The surface this nanobody covered was mostly helical, a patch of aromatic and aliphatic side chains with polar groups around it and a short loop at one edge. It belongs to a bacterial transcriptional regulator of the HxlR family. All structures and binding outcomes here were computed, and none was measured.

The target sequence: MQTWSAGWTAGSRGPLEGDSQGGAADRAREIVGRVGDKWTVAVVHALGNGPLRFTEIRRGVDGISQRMLTTTLRALERDGLVLRTVYPEIPPRVDYELTPVGRSLLDTLWLLMNWAVVHTEDIDRARREYDAK

The starting nanobody: QVQLQESGGGLVQAGGSLRLSCAASGSIDHIFAMGWYRQAPGKEREFVAAILGGGSTYYADSVKGRFTISRDNAKNTVYLQMNSLKPEDTAVYYCAVFRLSATLRVYWGQGTQVTVSS

Predicted complex (target, then binder):
Amino acid sequence: MQTWSAGWTAGSRGPLEGDSQGGAADRAREIVGRVGDKWTVAVVHALGNGPLRFTEIRRGVDGISQRMLTTTLRALERDGLVLRTVYPEIPPRVDYELTPVGRSLLDTLWLLMNWAVVHTEDIDRARREYDAK
Amino acid sequence: QVQLQESGGGLVQAGGSLRLSCAASGSIDHIFAMGWYRQAPGKEREFVAAILGGGSTYYADSVKGRFTISRDNAKNTVYLQMNSLKPEDTAVYYCAVFRLSATLRVYWGQGTQVTVSS
Repeated sequence: MQTWSAGWTAGSRGPLEGDSQGGAADRAREIVGRVGDKWTVAVVHALGNGPLRFTEIRRGVDGISQRMLTTTLRALERDGLVLRTVYPEIPPRVDYELTPVGRSLLDTLWLLMNWAVVHTEDIDRARREYDAK
Repeated sequence: QVQLQESGGGLVQAGGSLRLSCAASGSIDHIFAMGWYRQAPGKEREFVAAILGGGSTYYADSVKGRFTISRDNAKNTVYLQMNSLKPEDTAVYYCAVFRLSATLRVYWGQGTQVTVSS
């Protein structure tokens, strides 16, 4: 099983369409897109066991660049999924950690992963039937 | 690579208890979740229980209140305490480890038989 892609949310016109502009449907679509973004998922997972510094997160997420981690953390902070705390030490210490809402997203990722595992045989069977046509 | 060592299965009378263990070794960094699935003869594999790195637990409806999952982080070992066992719980139980770094990988144990006699 390879990494998730964000293609699910692009151009979606499902039942979430038609809510107020910037409303619940828009936010739901955006969150579903984040579940498909491998850097977002990897960073949220890395923070699952408590606060980390930037360099610790980067070390824990294979292949992420400094620029991509910065962008990802900024987006997560903007959405209230990550809390950035600056401690007035010398030099200053900056920690990142999941908020309760961010923790809830990690739990939602579990549900999606379990769904995929439970349905692997159904999907494989459907693919074989399709490919045999 | 993650290696899984399962233990604790066996034969038990209905109403009895068993405790399954699964120790993970090898590339055990980045474990997202550990859990248990089961497969009875002629049936598809089904989810039983899981515990995430942060301690959140999940259970299939059929086992809620009877089974308890726990984890010893120092040993990278997950446990499944199975109480009030029913003949319907008879299956091969598989340990699963979800490792997430840049990609998701799922590792499976060899399975341990649990047989509940009526």

Residues are numbered sequentially along each chain, without an antibody numbering scheme. Each mutant was built on and compared with the template, meaning the best design up to that point.

The first substitution was L52F, in CDR2, where the binder's leucine rested against the target's Trp110. With L52F in place, the binder was predicted to bind less readily. It could not be docked with confidence, and one plausible reading is that a rigid ring needed more room than this spot offered.

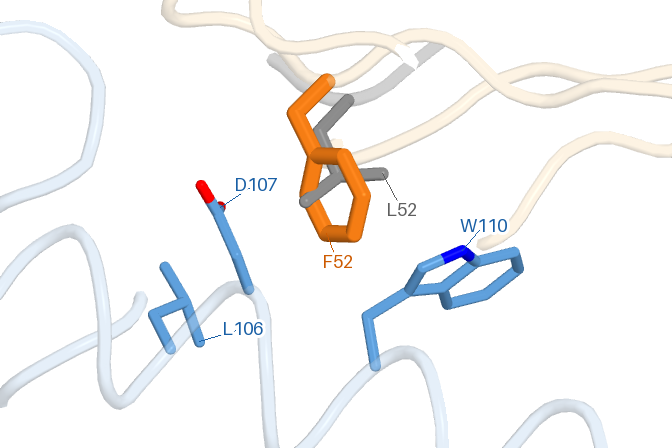
L52F beside the target's Leu106, Asp107 and Trp110, with the old side chain gray, the new one orange and target residues blue. Here and below, any dashes link polar atoms that lie close in one sampled model; the text follows the consensus of the predictions, so the two can differ.

A50F/A102H enlarged two alanines, one in CDR2 touching the target's Trp110 and one in CDR3 touching its Asp62. What happened to predicted binding was that it went down. No reliable pose emerged. Either larger residue might have crowded the interface, but their effects could not be separated.

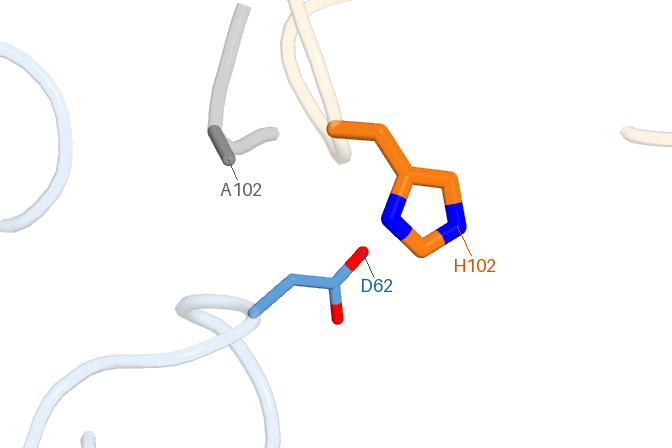
A102H near the target's Asp62, with the mutant laid onto the template's pose.

L52V shortened the CDR2 leucine that lay on the target's Trp110. What it did, basically, was leave predicted binding as it was, and the template stayed. Valine still reached the tryptophan, while the binder's Ile31 gained a backbone hydrogen bond to the target's His45 and its Ala102 lost touch with the target's Asp62. Position 52 seemed to accept a smaller aliphatic group more easily than an aromatic one.

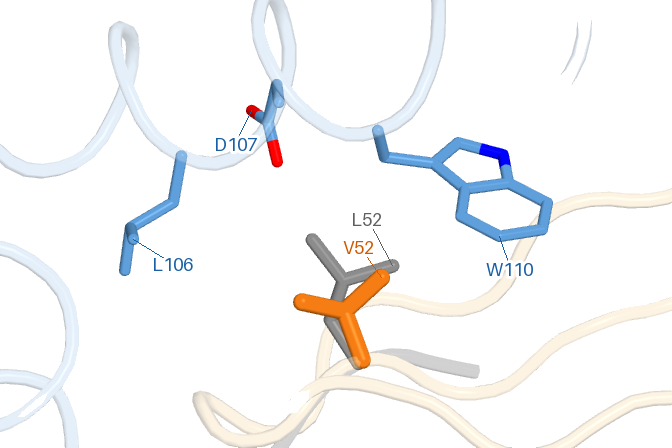
L52V with the target's Leu106, Asp107 and Trp110.

F32V/A50Y/L104R changed a residue in each CDR. The binder's Phe32 had nestled among the target's His45, Leu106, Leu109, Trp110 and Met113, while Ala50 touched the target's Trp110 and Leu104 its Met113. This mutant was predicted to bind far less readily, and its placement was uncertain. Shrinking a well-packed ring, crowding the tryptophan and putting a charge beside methionine could each have contributed.

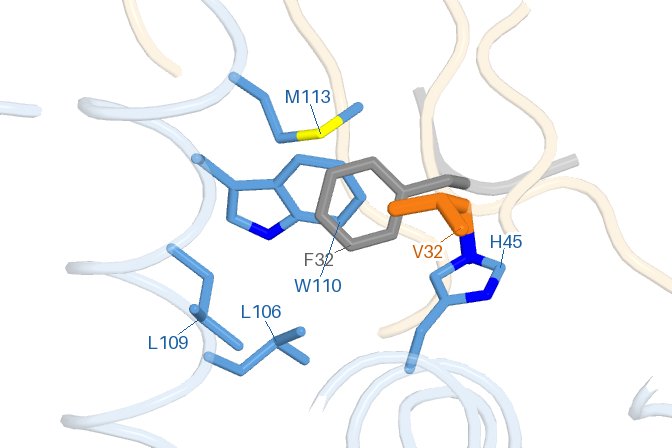
F32V among the target's His45, Leu106, Leu109, Trp110 and Met113.

F32L/G53N/F98L replaced that same CDR1 ring, a CDR2 glycine grazing the target's Asn49, and a CDR3 phenylalanine lying on the target's Trp110 and Val117. Predicted binding stayed about where it was, so the template was kept.

The pose shifted, however. Leu32 now met the target's Val41, His45 and Met113, Leu98 met its Met113 and Val117, and Asn53 hydrogen-bonded to its Gly60 backbone. Both leucines missed the target's Trp110, and the binder lost a salt bridge to Arg125, a hydrogen bond to Asp107 and packing on Leu111. The new contacts may have offset the losses.

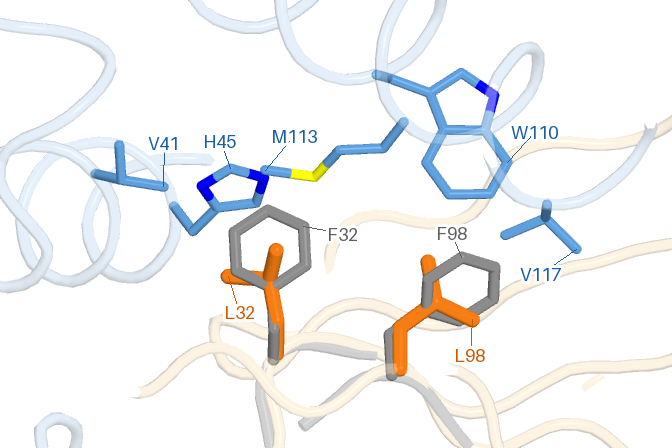
F32L and F98L with the target's Val41, His45, Trp110, Met113 and Val117, the old binder laid onto the new pose.

H30L replaced a CDR1 histidine that touched the target's Gly60 and hydrogen-bonded to its backbone. The substitution left expected binding essentially as it was and was not kept. Leucine preserved the packing but could not make the hydrogen bond, which suggests that bond was worth little.

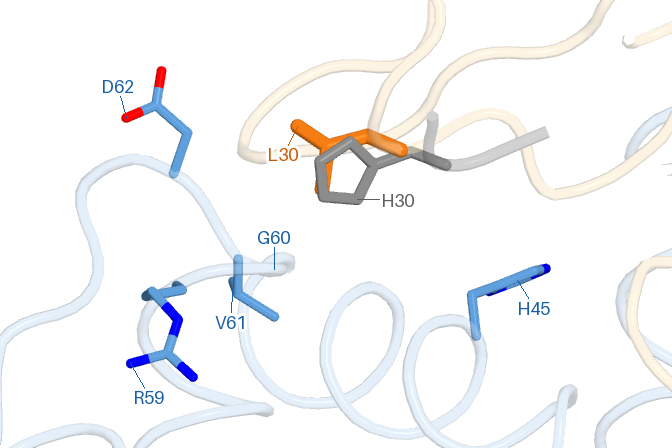
H30L near the target's His45 and Arg59 through Asp62.

R105N altered a CDR3 arginine with no lasting contact to the target. The binder was predicted to bind much as before, and the template stood. Asparagine made no steady contact either. Elsewhere, the salt bridge from the binder's Glu44 to the target's Arg125 disappeared, apparently at little cost.

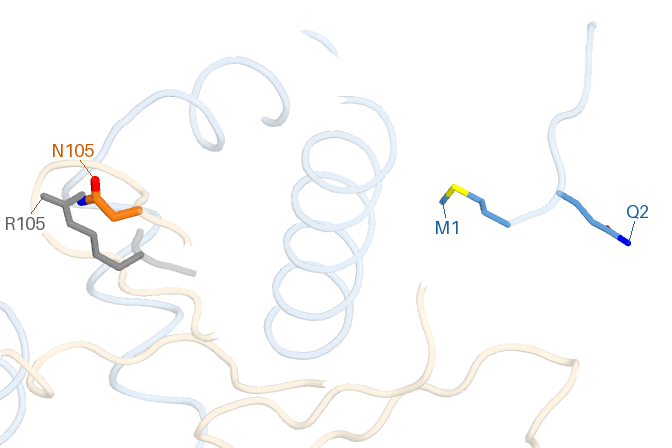
R105N with the target's Met1 and Gln2.

S56D/F98R/L100I came next. In CDR2, Ser56 had hydrogen-bonded to the target's Asp107. In CDR3, Phe98 covered the target's Trp110 and Val117, and Leu100 lay on its Val41 and His45, with a backbone hydrogen bond to the histidine. Predicted binding went down sharply, and the model found no convincing arrangement. An aspartate facing another aspartate and an arginine on a nonpolar patch are both likely liabilities, though no substitution was tested alone.

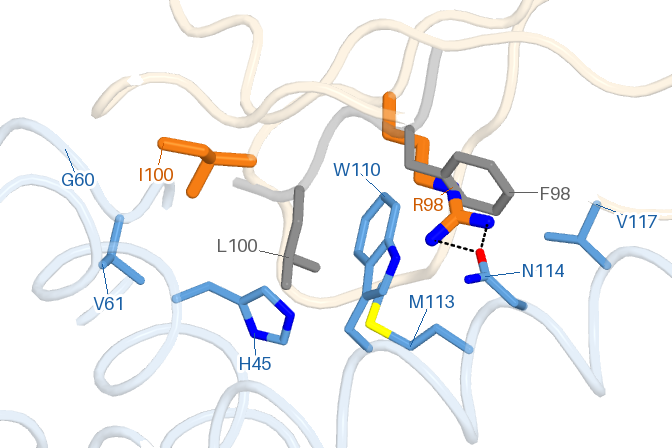
L100I and F98R with the target's His45, Gly60, Val61, Trp110, Met113, Asn114 and Val117.

R105K swapped the CDR3 arginine, which had no steady partner, for another positive residue. What it did was boost predicted binding, and this mutant became the template. Lysine had no steady partner either, so the contacts do not explain the gain.

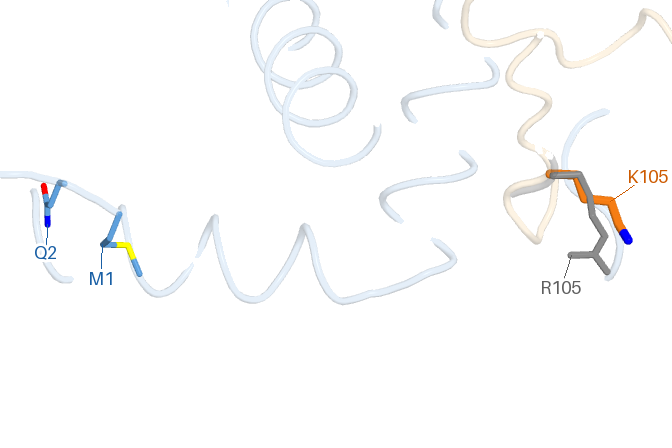
R105K with the target's Met1 and Gln2.

H30N/Y58F/S101T changed three hydrogen-bonding residues. The binder's His30 had bonded to the target's Gly60 backbone, and Ser101, in CDR3, to the side chain and backbone of its Asp62. Tyr58, in CDR2, had bonded to the target's Asp107 while packing against that residue, Trp110 and Leu111. The binder was now predicted to bind more readily, and all three substitutions were carried forward.

Phe58 kept the tyrosine's packing without its hydroxyl. Asn30 only brushed the target's His45 and Gly60, and Thr101 only its Ala42. Those hydrogen bonds therefore seemed dispensable, but the source of the gain was unclear.

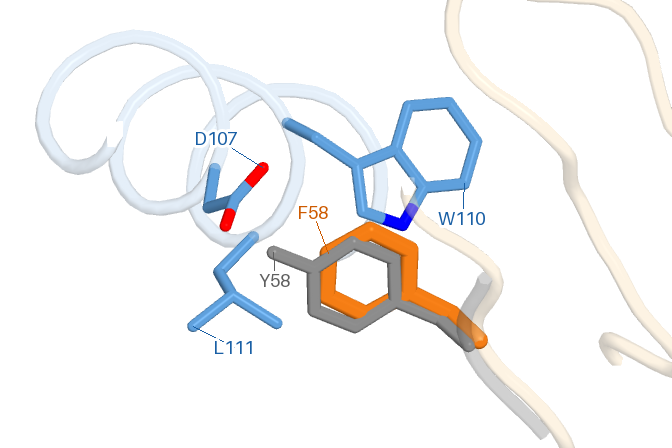
Y58F against the target's Asp107, Trp110 and Leu111.

F58Y/F98S restored the hydroxyl to the ring lying on the target's Asp107, Trp110 and Leu111, and removed the ring covering its Trp110 and Val117. Computed binding went down. Tyr58 regained the bond to the target's Asp107 but left its Leu111, and Ser98 made no lasting contact.

The pose moved, pulling the binder's Phe32 off the target's Leu106, Leu109 and Trp110. CDR2 gained contacts with the target's His45, but the binder's Asp29 came near the like charge of the target's Asp62. Lost nonpolar packing seems a likely cause, although neither substitution was isolated.

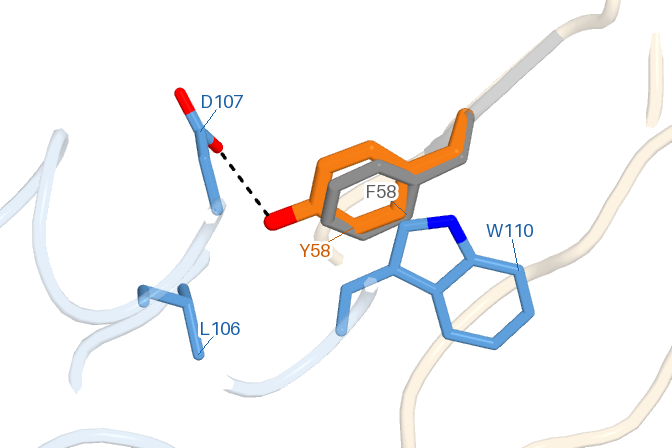
F58Y with the target's Leu106, Asp107 and Trp110, the old binder laid onto the new pose.

A33Y/L100F put rings in place of a CDR1 alanine touching the target's Trp110 and the CDR3 leucine on its Val41, His45 and Met113. The net effect was to reduce predicted binding.

Tyr33 packed against the target's His45, Trp110 and Met113, hydrogen-bonding to the histidine and to the backbone of Leu106 and Trp110. Phe100 added the target's Ala42, and Thr101 bonded to its Asp62. But the binder's Phe32 lost the target's Leu109, Trp110 and Met113. The new rings may have displaced a neighbor that fitted better.

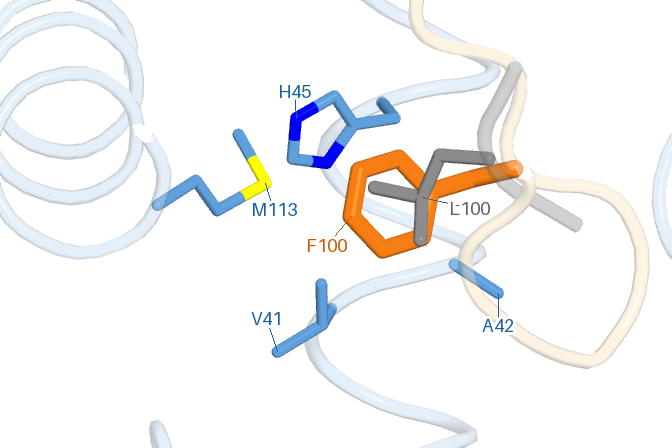
L100F with the target's Val41, Ala42, His45 and Met113.

G53S/G54P/A102G replaced two CDR2 glycines, the first grazing the target's Asn49 and the second without a steady contact, plus the CDR3 alanine that now lay on the target's Trp39. The binder was expected to bind about as before, and the template was unchanged.

Ser53 hydrogen-bonded to the target's Asn49 and Pro54 met its Gly48, while Gly102 only skimmed its Lys38 and Ala42. The binder's Asn30 and Thr101 gained hydrogen bonds, but its Leu100 lost both the bond to the target's His45 and the packing on Met113. These exchanges may have roughly canceled.

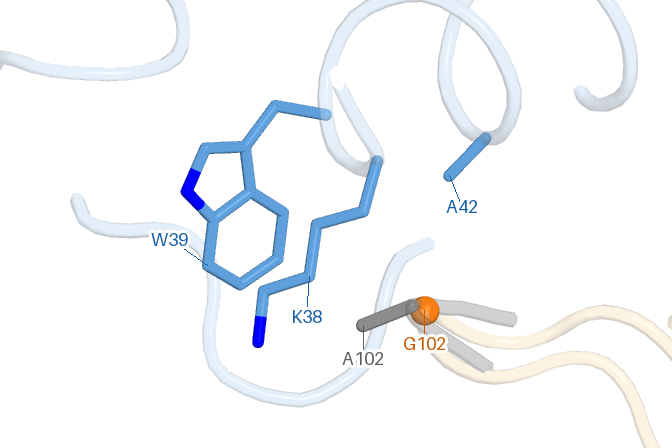
A102G near the target's Lys38, Trp39 and Ala42.

F58L exchanged the CDR2 ring spanning the target's Asp107, Trp110 and Leu111 for a branched chain. Predicted binding fell steeply, and no dependable pose remained. Since both tyrosine and phenylalanine had packed here, the position probably needed a broad, flat ring, with hydrophobicity alone not enough.

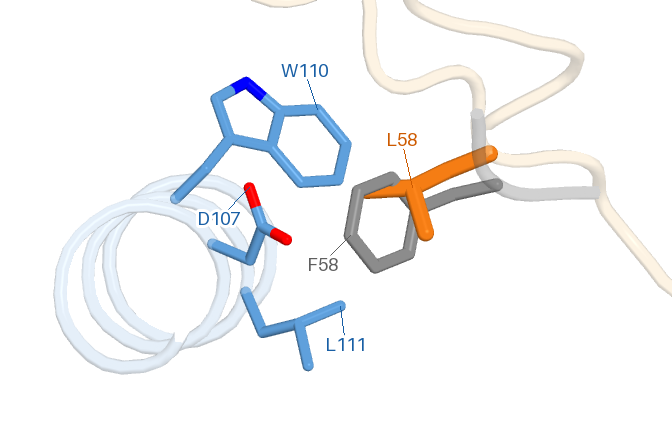
F58L with the target's Asp107, Trp110 and Leu111.

L52F/G54S changed the CDR2 leucine on the target's Trp110 and a nearby glycine with no steady contact. What the pair did was greatly reduce predicted binding, leaving the binder without a trustworthy placement. This echoed L52F alone, though losing the flexible glycine could have added strain.

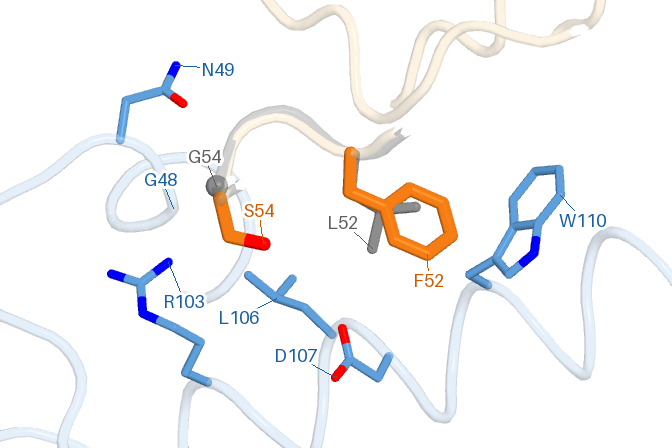
L52F and G54S with the target's Gly48, Asn49, Arg103, Leu106, Asp107 and Trp110, the mutant laid onto the template's pose.

A50G/F58Y removed a methyl group touching the target's Trp110 and added a hydroxyl to the ring on its Asp107, Trp110 and Leu111. The binder was predicted to bind much less readily. Gly50 scarcely reached the tryptophan, and Tyr58 kept the packing without forming a hydrogen bond. As tyrosine had served in earlier templates, a gap or extra flexibility at position 50 is the likelier cause, though unproven.

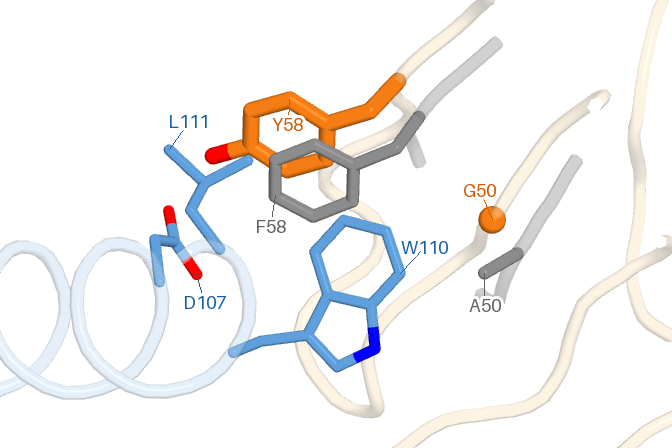
F58Y and A50G with the target's Asp107, Trp110 and Leu111.

T101N/V106I changed two CDR3 residues that made only glancing contact, the threonine with the target's Ala42 and the valine with its Val117. Predicted binding went up, and both substitutions were kept. Asn101 hydrogen-bonded to the backbone of the target's Gly60 and Asp62 and packed on its Val61 and Asp62, while Ile106 still only grazed its Val117. An amide suits exposed loop backbone, which makes Asn101 the more plausible contributor, though it was not tested alone.

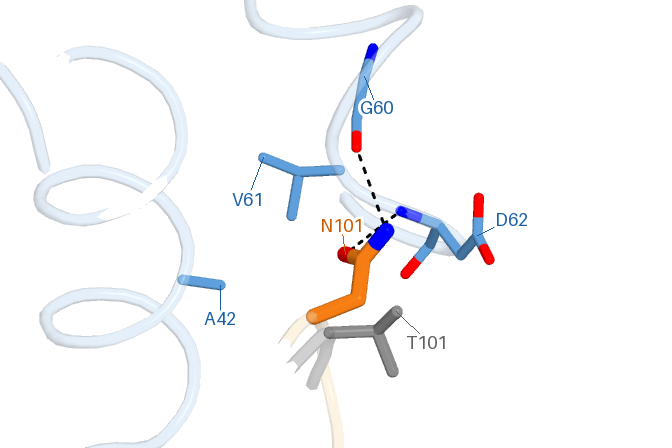
T101N with the target's Ala42, Gly60, Val61 and Asp62.

That mutant was the best design overall. It carried H30N/Y58F/S101N/R105K/V106I relative to the start and was predicted to bind far better, with a confidently modelled interface.

Its sequence: QVQLQESGGGLVQAGGSLRLSCAASGSIDNIFAMGWYRQAPGKEREFVAAILGGGSTFYADSVKGRFTISRDNAKNTVYLQMNSLKPEDTAVYYCAVFRLNATLKIYWGQGTQVTVSS

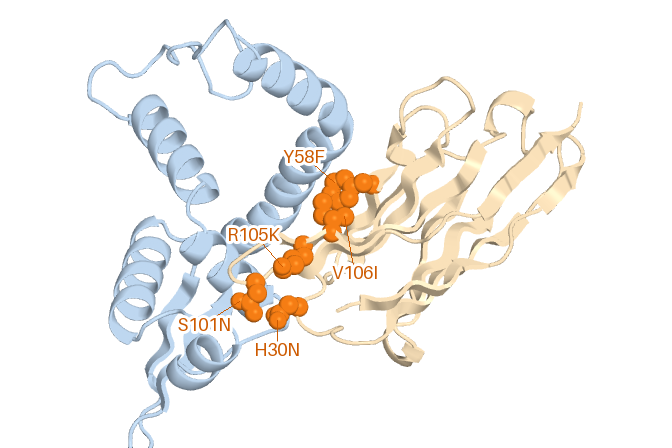
The final complex, with the target pale blue, the binder pale orange and side chains that differ from the start as orange spheres.

For this target, the predictions favor a close nonpolar fit around its Trp110 and the neighboring Met113 and Val117. On the binder, that means an aromatic ring at 58, phenylalanines at 32 and 98, alanines at 33 and 50, and leucine or valine at 52. Leucines at 100 and 104 and the framework's Tyr37, Phe47 and Trp108 complete the patch. At the edges, the favored design has neutral hydrogen-bonding groups, with Tyr37 meeting the target's Asn114, Ser56 its Asp107 and Asn101 the backbone of its Gly60 to Asp62 loop. Lysine is preferred at 105, for reasons the contacts leave open.

The predictions argue against phenylalanine at binder position 52 and leucine at 58. Less certainly, since these came in combinations, they discourage resizing the alanines at 33 and 50, putting charged or small polar residues on the nonpolar patch, and placing an acid opposite the target's Asp107. Extra hydrogen bonds are not expected to pay when they cost the packing around the tryptophan.